# Mutations in an antibody Fv against the bacterial ATP synthase epsilon chain

The binder covered a patch of β-strands and adjoining loops on the epsilon chain of bacterial ATP synthase. This surface combined several acidic side chains with polar, basic and hydrophobic ones.

Target sequence: MSTDSPSHMNLKLLLPTEVLLEQPVTKIIAEAENGEFCLLPRHIDFVAALVPGILSFITEDGEERFAAIDRGILVKCGPDVSISAFQGIAGTHIDTLQALIDERFTVMDEHERKARSALARLEASTLRGFLNLEEPHG

Starting Fv: VH: QVQLVQSGAEVKKPGASVKVSCKAFGYSLIDDKVHWVRQAPGQGLEWVGWINFGNGKTNYAQKFQGRVTMTRDTSISTAYMELSRLRSDDTAVYYCARGDQFKRILDIWGQGTMVTVSS VL: DIQMTQSPSSVSASVGDRVTIACRASESISKFVNWYQQRPGKAPQLLIYAASNLHSGVPSRFSGSGSGTDFTLTINSLQPEDFATYYCQQSYKSSSTFGGGTKLEIK

Structure prediction before any mutation:
Amino acid sequence: MSTDSPSHMNLKLLLPTEVLLEQPVTKIIAEAENGEFCLLPRHIDFVAALVPGILSFITEDGEERFAAIDRGILVKCGPDVSISAFQGIAGTHIDTLQALIDERFTVMDEHERKARSALARLEASTLRGFLNLEEPHG
Amino acid sequence: QVQLVQSGAEVKKPGASVKVSCKAFGYSLIDDKVHWVRQAPGQGLEWVGWINFGNGKTNYAQKFQGRVTMTRDTSISTAYMELSRLRSDDTAVYYCARGDQFKRILDIWGQGTMVTVSS
Amino acid sequence: DIQMTQSPSSVSASVGDRVTIACRASESISKFVNWYQQRPGKAPQLLIYAASNLHSGVPSRFSGSGSGTDFTLTINSLQPEDFATYYCQQSYKSSSTFGGGTKLEIK
Repeated sequence: MSTDSPSHMNLKLLLPTEVLLEQPVTKIIAEAENGEFCLLPRHIDFVAALVPGILSFITEDGEERFAAIDRGILVKCGPDVSISAFQGIAGTHIDTLQALIDERFTVMDEHERKARSALARLEASTLRGFLNLEEPHG
Repeated sequence: QVQLVQSGAEVKKPGASVKVSCKAFGYSLIDDKVHWVRQAPGQGLEWVGWINFGNGKTNYAQKFQGRVTMTRDTSISTAYMELSRLRSDDTAVYYCARGDQFKRILDIWGQGTMVTVSS
Repeated sequence: DIQMTQSPSSVSASVGDRVTIACRASESISKFVNWYQQRPGKAPQLLIYAASNLHSGVPSRFSGSGSGTDFTLTINSLQPEDFATYYCQQSYKSSSTFGGGTKLEIK
């Protein structure tokens, strides 16, 4: 008999000034530089560098919710999924969130762009290291 | 400033119904749930249920199933709770509260509506 | 239904004291407990969410901890305005549940 499978993930989205969201969820969809990915409660531990895009998630009671997020890092450790992003706005109108991404999160001065590019490269390197640690050893 | 304003106090006889309103000012409820929580005199908080303001879906505490109806009117940003077949032990202050769906918190509360049920 | 049990039901304390209030869930709710303060004649106000996060504007003397089934609210160095009733609430399920409350009285 299976004893303990998580039925949810604990999603937390942190901005520098606030916690934007924190709740139990059953599904997370986010975007890394190499494409969109999906996390479910039984997914193995995971680290990703996120690009500006839509974060979507399914709440415990089955509702789909969205946030627009800037670049950041996602870390899944067991049931806990933490996202740290430079900027983000939560909402239900996906068209409005997409416009915010195009206007605010992908247009920035050169210094900010360089800093975010450096961070994204570091986070991708960390992700590759993390994935190697998850490989089984007999 | 964001606030929830409830209808005034009600005095009712056993067997009647009461309908309490909760109107939002300075904020759209379209993305939120509106929770109803009651408190009998000298007692603790008791969750009655919620309505999803955007789609009208409801969820009621088992104790109130069959006696409570929650509705809303999106055009005037107002949620309603109607409790039927009132009994003396329904005497309580009834609060509405905004259910923030991102942090799952009740962060904005109405002032409360006293409902007194007496013969 | 998830039952939330608070203890103690009341506590007497003096200004400057440290007080700890406990809340136990009947099943694991991860970290999804909120804490509310209710002053006499007023609506409840959120203090802490997801076990340990301070709500905006809440003094740092309030802190929360716990995971699974056992949670605590701690008030360091009580102030006169802290004499109130405190409630925990599970936010793990959409059908929410409150604890019975803890009345904090001046000694």

Nothing was tested at the bench, and all structures and effects on binding were computed. Binder residues carry the prefix H: (heavy chain) or L: (light chain), and unprefixed residues belong to the target. Numbering runs sequentially along each chain and follows no antibody scheme. In each round, a script mutated the parent sequence, meaning the best design up to that point.

## Round 1: L:F32H

L:Phe32, in CDR-L1, lay against Asn10, Glu22, Gln23 and Pro24. The L:F32H variant was predicted to engage the target about as strongly as the parent sequence did, and was not kept.

Histidine still touched Gln23 and Pro24 and hydrogen-bonded to Asn10, while neighboring L:Lys31 lost its packing and salt bridge with Glu22. The smaller ring and its new bond may have offset those losses.

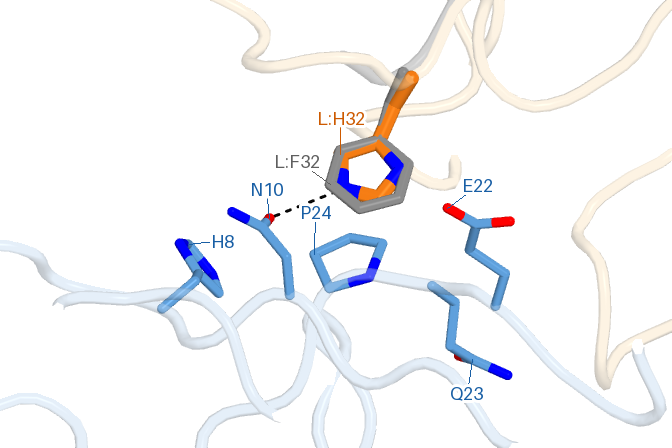
L:F32H near Asn10, Glu22, Gln23 and Pro24, with the old side chain in gray, the new one in orange and target residues in blue. Throughout, dashed lines are the polar contacts of just the one model drawn; a bond that most other predictions lack is treated as absent in the text.

## Round 2: L:S91V

L:Ser91, in CDR-L3, only grazed Pro24. On this prediction, L:S91V would make binding stronger, and the variant became the parent sequence.

Valine made the same marginal contact, so the contacts did not explain the gain. Its β-branched side chain may have steadied the loop.

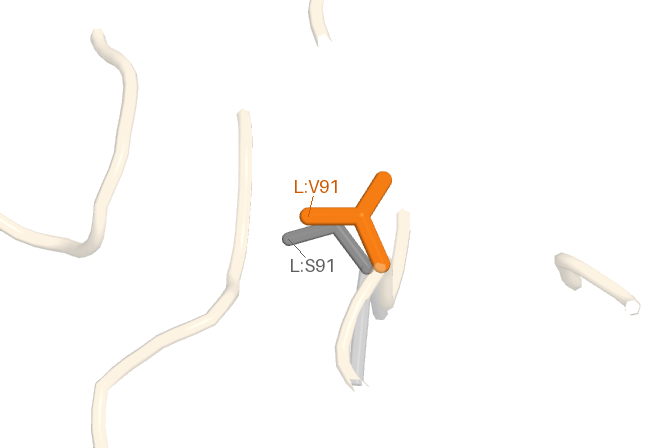
L:S91V, with no target residue near enough to be drawn.

## Round 3: H:K103Y + L:N53D

H:Lys103, in CDR-H3, hydrogen-bonded to the Val19 backbone and touched Leu20. L:Asn53, in CDR-L2, hydrogen-bonded to Glu22. Modeling suggested that, upon H:K103Y + L:N53D, the binder lost much of its affinity, and the pair was discarded.

The variant could not be placed reliably on the target. Aspartate would have set a negative charge beside Glu22, and tyrosine might not have reproduced the bond to Val19, but neither effect was isolated.

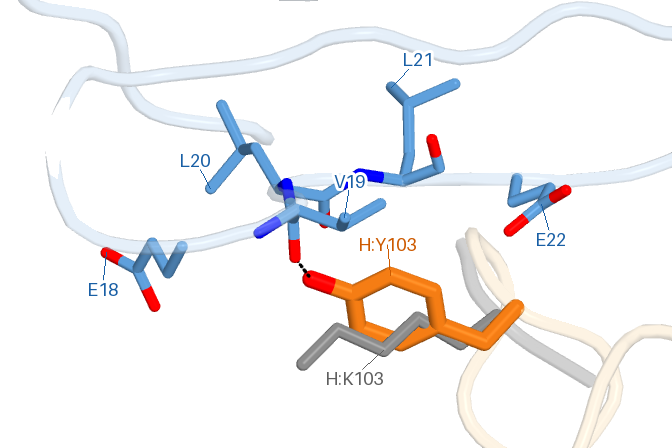
H:K103Y beside the target stretch from Glu18 to Glu22.

## Round 4: L:S30R

L:Ser30, in CDR-L1, formed a hydrogen bond with Asn10. The L:S30R variant was predicted to engage the target far less strongly than the parent sequence did, and was dropped.

No dependable binding geometry emerged. Arginine was possibly too long for a site where serine made a short-range polar contact.

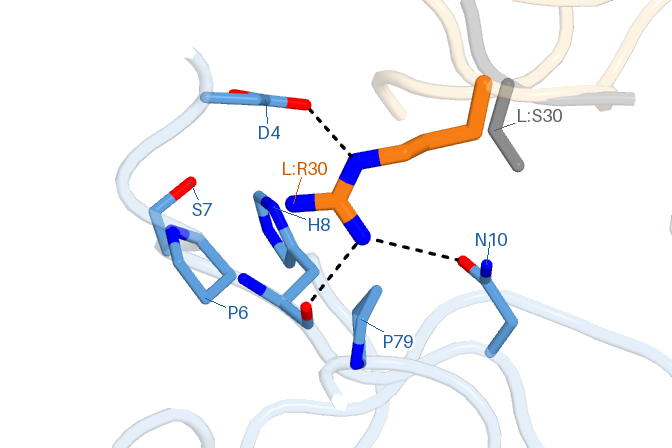
L:S30R among target residues including Pro6, His8, Asn10 and Pro79.

## Round 5: L:F32S

Serine replaced L:Phe32, whose ring spanned Asn10 and Glu22 through Pro24. On this prediction, L:F32S would make binding much weaker, so phenylalanine stayed.

The modeled complex was too uncertain to assign contacts. Since histidine had been tolerated, the position probably needed a ring or comparable bulk to cover this surface.

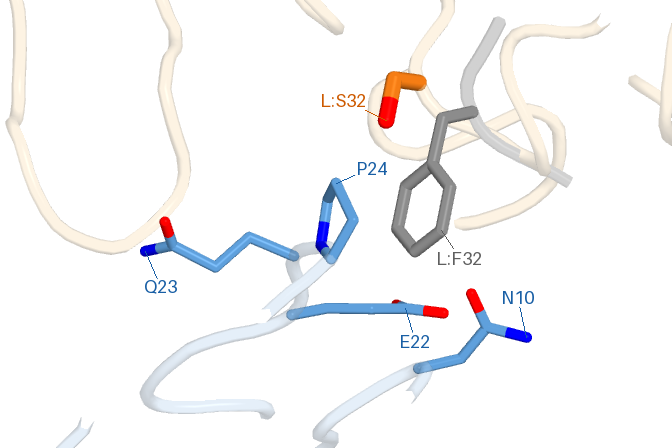
L:F32S facing Asn10, Glu22, Gln23 and Pro24.

## Round 6: L:N53H + L:S94K

L:Asn53 hydrogen-bonded to Glu22, while L:Ser94, in CDR-L3, bonded to Glu60 through its backbone and rested against Asp61. Modeling suggested that, upon L:N53H + L:S94K, the binder lost affinity, and neither mutation was retained.

Both new residues preserved these contacts, which left the loss unexplained. Lysine formed no salt bridge despite its acidic neighbors.

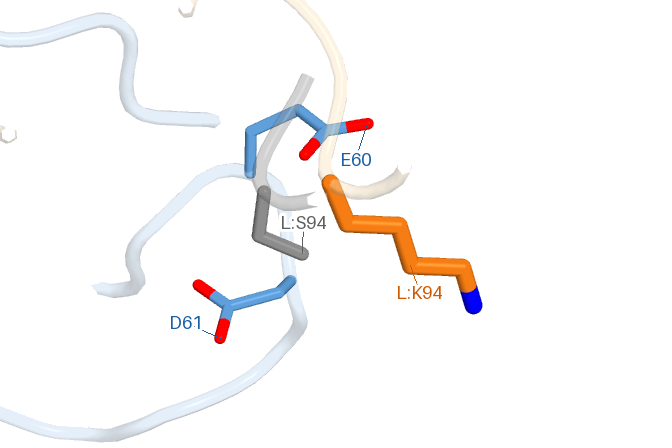
L:S94K next to Glu60 and Asp61.

## Round 7: H:N52Y + L:S30I

H:Asn52, in CDR-H2, hydrogen-bonded to Glu63, as L:Ser30 did to Asn10. The H:N52Y + L:S30I variant was predicted to engage the target far less strongly than the parent sequence did, and was set aside.

Its position on the target was unresolved. Each mutation replaced a compact hydrogen-bonding group with a bulkier, more hydrophobic one, and either could have disrupted the fit.

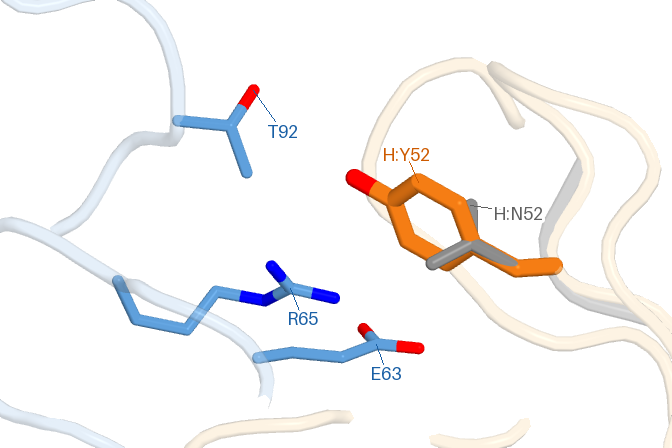
H:N52Y near Glu63, Arg65 and Thr92, with the variant superimposed on the earlier design's pose.

## Round 8: L:A50K

L:Ala50, in CDR-L2, sat against Glu22. On this prediction, L:A50K would make binding much weaker, and alanine was retained.

No reliable complex was obtained. Although lysine can pair with glutamate, there may have been room here for little more than a methyl group.

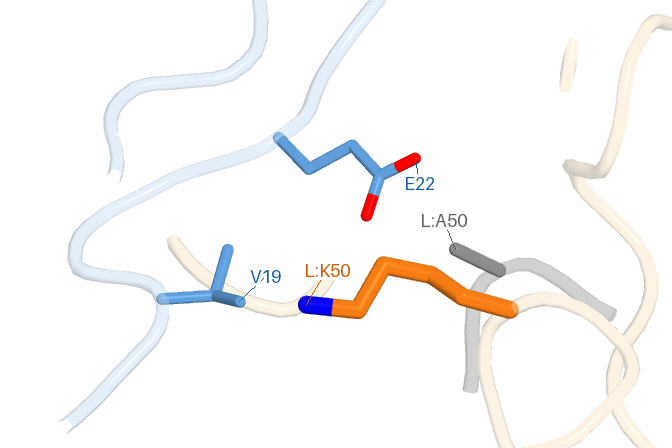
L:A50K beside Val19 and Glu22.

## Round 9: H:R104Y

H:Arg104, in CDR-H3, lay along Gln23 and Pro24, hydrogen-bonded to Gln23 and formed salt bridges with Glu60 and Asp61. Modeling suggested that, upon H:R104Y, the binder roughly retained its affinity. The parent sequence was unchanged.

Tyrosine kept the packing and the hydrogen bond without the salt bridges. Those ion pairs apparently added little net benefit, as is common where water competes for charged groups.

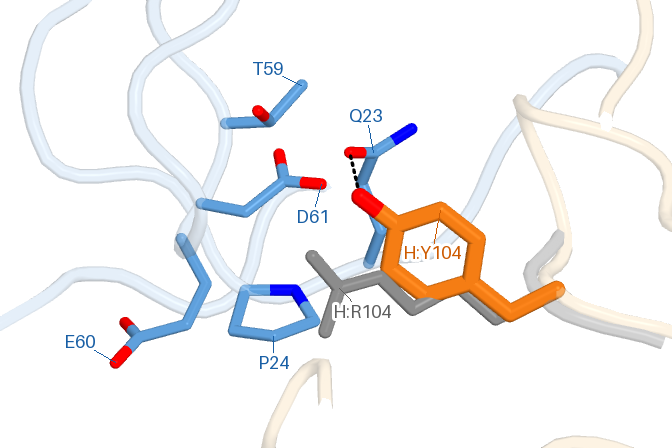
H:R104Y with Gln23, Pro24, Glu60 and Asp61.

## Round 10: H:F102H

H:Phe102, in CDR-H3, nestled among Leu21, Phe57, Arg65, Ala90 and Gly91, and its backbone bonded to that of Glu22. The H:F102H variant was predicted to engage the target about as strongly as the parent sequence did, and was not adopted.

Histidine kept the backbone bond but packed only against Leu21 and Ala90. Nearby, H:Gln101 exchanged its hydrogen bond to Arg65 for a packing contact. The backbone pairing and a ring over the remaining patch seemed sufficient.

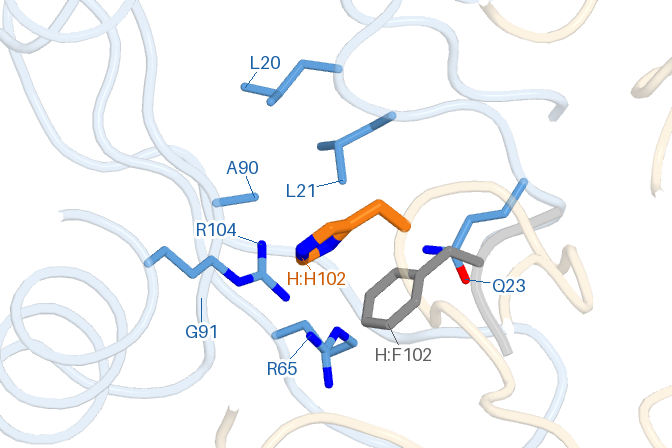
H:F102H among target residues including Leu21, Arg65, Ala90 and Gly91.

## Round 11: H:D31N + H:R104Y

H:Asp31, in CDR-H1, touched and hydrogen-bonded to Thr92, while H:Arg104 contacted Gln23, Pro24, Glu60 and Asp61. On this prediction, H:D31N + H:R104Y would leave binding essentially no different, so the parent sequence stood.

Asparagine kept only the hydrogen bond, tyrosine behaved as in round 9, and H:Lys57 lost its bond to the Asp61 backbone. Because H:R104Y alone had also been neutral, the charge of H:Asp31 appeared dispensable.

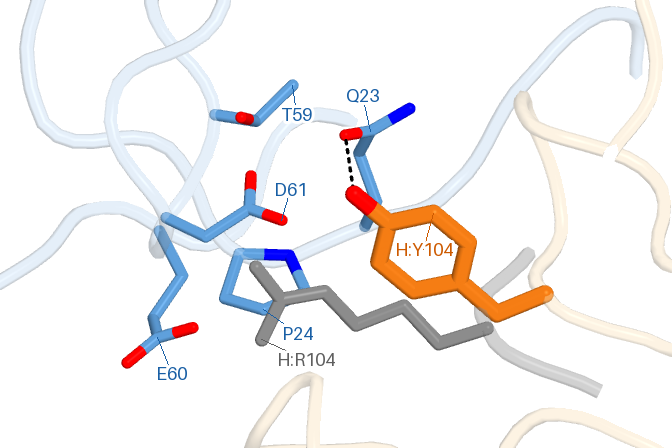
H:R104Y in the double mutant, near Gln23, Pro24, Glu60 and Asp61.

## Round 12: H:D31Q + L:Y92F

H:Asp31 contacted Thr92, and L:Tyr92, in CDR-L3, hydrogen-bonded to His8 while lying against His8 and Pro24. Modeling suggested that, upon H:D31Q + L:Y92F, the binder gained affinity. Both mutations joined L:S91V in the parent sequence.

Glutamine bonded to the Thr92 backbone, and phenylalanine kept the ring contacts without the hydrogen bond. Elsewhere, H:Lys57 lost its bond to the Asp61 backbone and H:Phe102 lost contact with Phe57. The gain could have come from glutamine's longer reach, from no longer having to desolvate the tyrosine hydroxyl, or from both.

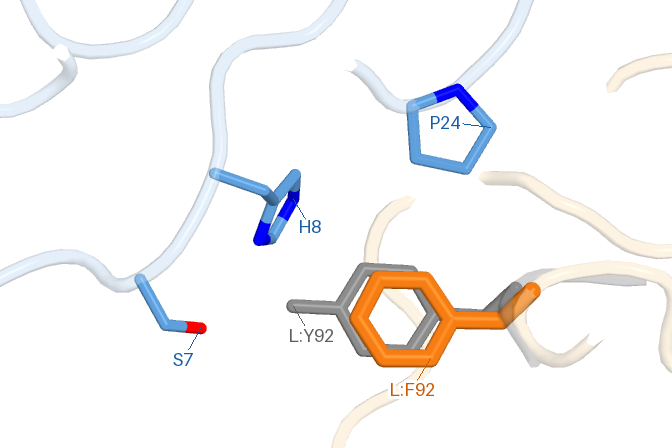
L:Y92F beside Ser7, His8 and Pro24.

## Round 13: H:K33R

H:Lys33, in CDR-H1, formed a salt bridge with Glu63 close to the positively charged Arg65. The H:K33R variant was predicted to engage the target about as strongly as the parent sequence did, and lysine stayed.

Arginine paired with Asp61 instead and remained near Arg65. H:Lys57 took over the bridge to Glu63, and L:Ser94 lost a hydrogen bond to Asp61. The charges seemed to trade partners with little net effect.

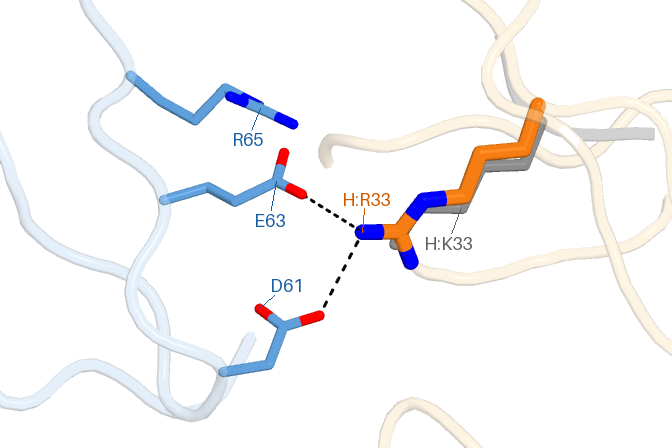
H:K33R with Asp61, Glu63 and Arg65.

## Round 14: L:S30R

L:S30R was applied to the updated parent sequence, in which L:Ser30 still bonded to Asn10. On this prediction, the mutation would make binding much weaker, and it was again rejected.

As in round 4, the binder had no well-defined placement. The repeat supported the inference that this site could not accommodate a long, charged side chain.

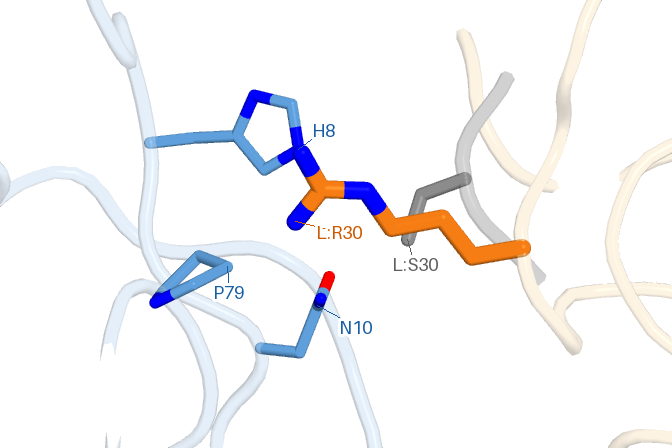
L:S30R near His8, Asn10 and Pro79.

## Round 15: H:Q31I

H:Gln31 hydrogen-bonded to the Thr92 backbone. Modeling suggested that, upon H:Q31I, the binder lost a great deal of affinity, so glutamine was kept.

Isoleucine made no persistent target contact, and Glu60 lost its links to H:Arg104 and the L:Ser94 backbone. Contacts were gained between H:Phe102 and Phe57, H:Lys103 and Val19, and L:Lys93 and Glu60, but did not compensate. Aspartate, asparagine and glutamine had all bonded to Thr92, suggesting that a polar anchor here helped to seat the binder.

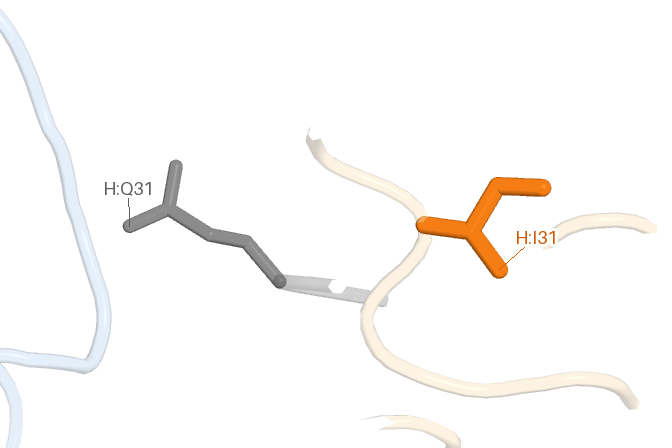
H:Q31I, with the old binder superimposed on the new pose and no target residue near enough to be drawn.

## Round 16: L:K31Q

L:Lys31, in CDR-L1, lay against Glu22 and formed a salt bridge with it. The L:K31Q variant was predicted to engage the target more strongly than the parent sequence did, and replaced it.

Glutamine hydrogen-bonded to Glu22, and L:Ser30 gained a bond to His8. A neutral amide may have satisfied the glutamate at a lower desolvation cost while letting the loop settle closer to His8.

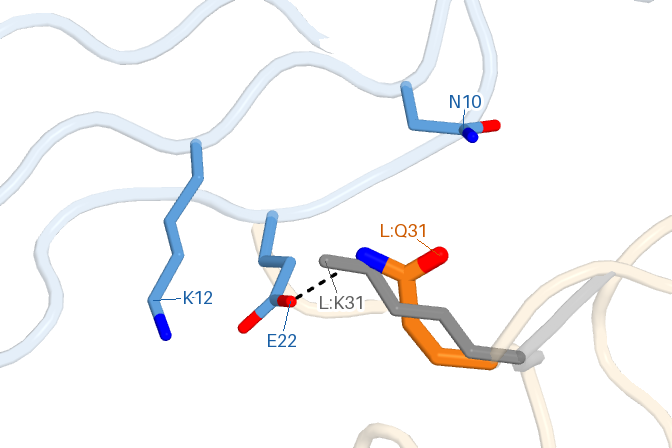
L:K31Q with Asn10, Lys12 and Glu22.

## Round 17: H:K57Y + L:V91W

H:Lys57, in CDR-H2, formed a salt bridge with Glu63, and L:Val91 lightly brushed Pro24. On this prediction, H:K57Y + L:V91W would make binding much weaker, and the pair was discarded.

Neither aromatic residue held a stable target contact. L:Gln31 came to touch Asn10, but L:Ser30 lost its bond to that residue, and Glu60 lost its links to H:Arg104 and the L:Ser94 backbone. Crowding by tryptophan or removal of the Glu63 bridge could have shifted the interface.

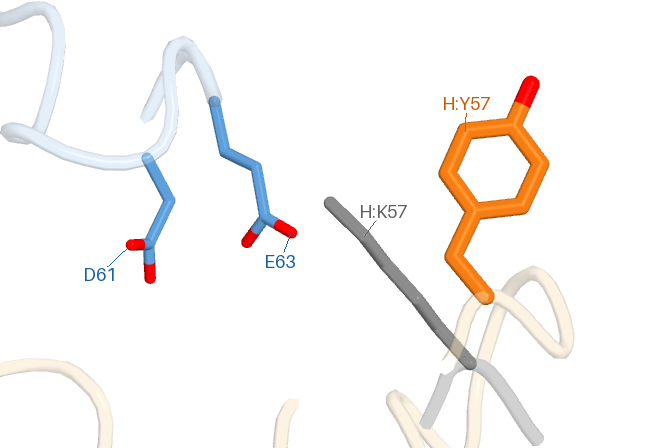
H:K57Y beside Asp61 and Glu63.

## The resulting design: H:D31Q + L:K31Q + L:S91V + L:Y92F

The best design came from round 16. It was predicted to bind far more strongly than the starting Fv, and its interface was modeled with confidence.

Final Fv: VH: QVQLVQSGAEVKKPGASVKVSCKAFGYSLIQDKVHWVRQAPGQGLEWVGWINFGNGKTNYAQKFQGRVTMTRDTSISTAYMELSRLRSDDTAVYYCARGDQFKRILDIWGQGTMVTVSS VL: DIQMTQSPSSVSASVGDRVTIACRASESISQFVNWYQQRPGKAPQLLIYAASNLHSGVPSRFSGSGSGTDFTLTINSLQPEDFATYYCQQVFKSSSTFGGGTKLEIK

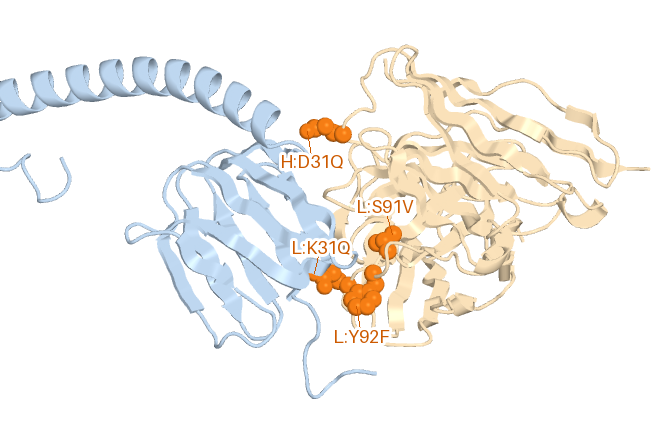
The final complex, with the target in pale blue, the binder in pale orange and the side chains that differ from the start as orange spheres.

## What the predictions favored

The interface centered on Glu22, Gln23 and Pro24. Here the predictions favored a ring at L:32, a small residue at L:50, and glutamine over lysine at L:31. H:102 paired with the target backbone and accepted phenylalanine or histidine, while H:104 covered Gln23 and Pro24 with either arginine or tyrosine.

Around this center, they favored serine at L:30 for His8 and Asn10, a polar side chain at H:31 to reach Thr92, and valine over serine at L:91. H:Gln31 and L:Phe92 were favored as a pair, with their separate shares unknown. H:Lys33, H:Lys57 and L:Ser94 met the acidic patch of Glu60, Asp61 and Glu63.

The predictions argued most clearly against arginine at L:30, serine at L:32, lysine at L:50 and isoleucine at H:31. Bulky aromatics at H:52, H:57, H:103 and L:91, isoleucine at L:30, lysine at L:94 and replacements of L:Asn53 were tested only in pairs, so each remained suspect without individual proof. Although the surface was acidic, no variant with added positive charge improved predicted binding. The predictions favored well-fitted rings and neutral hydrogen-bonding groups over extra charge.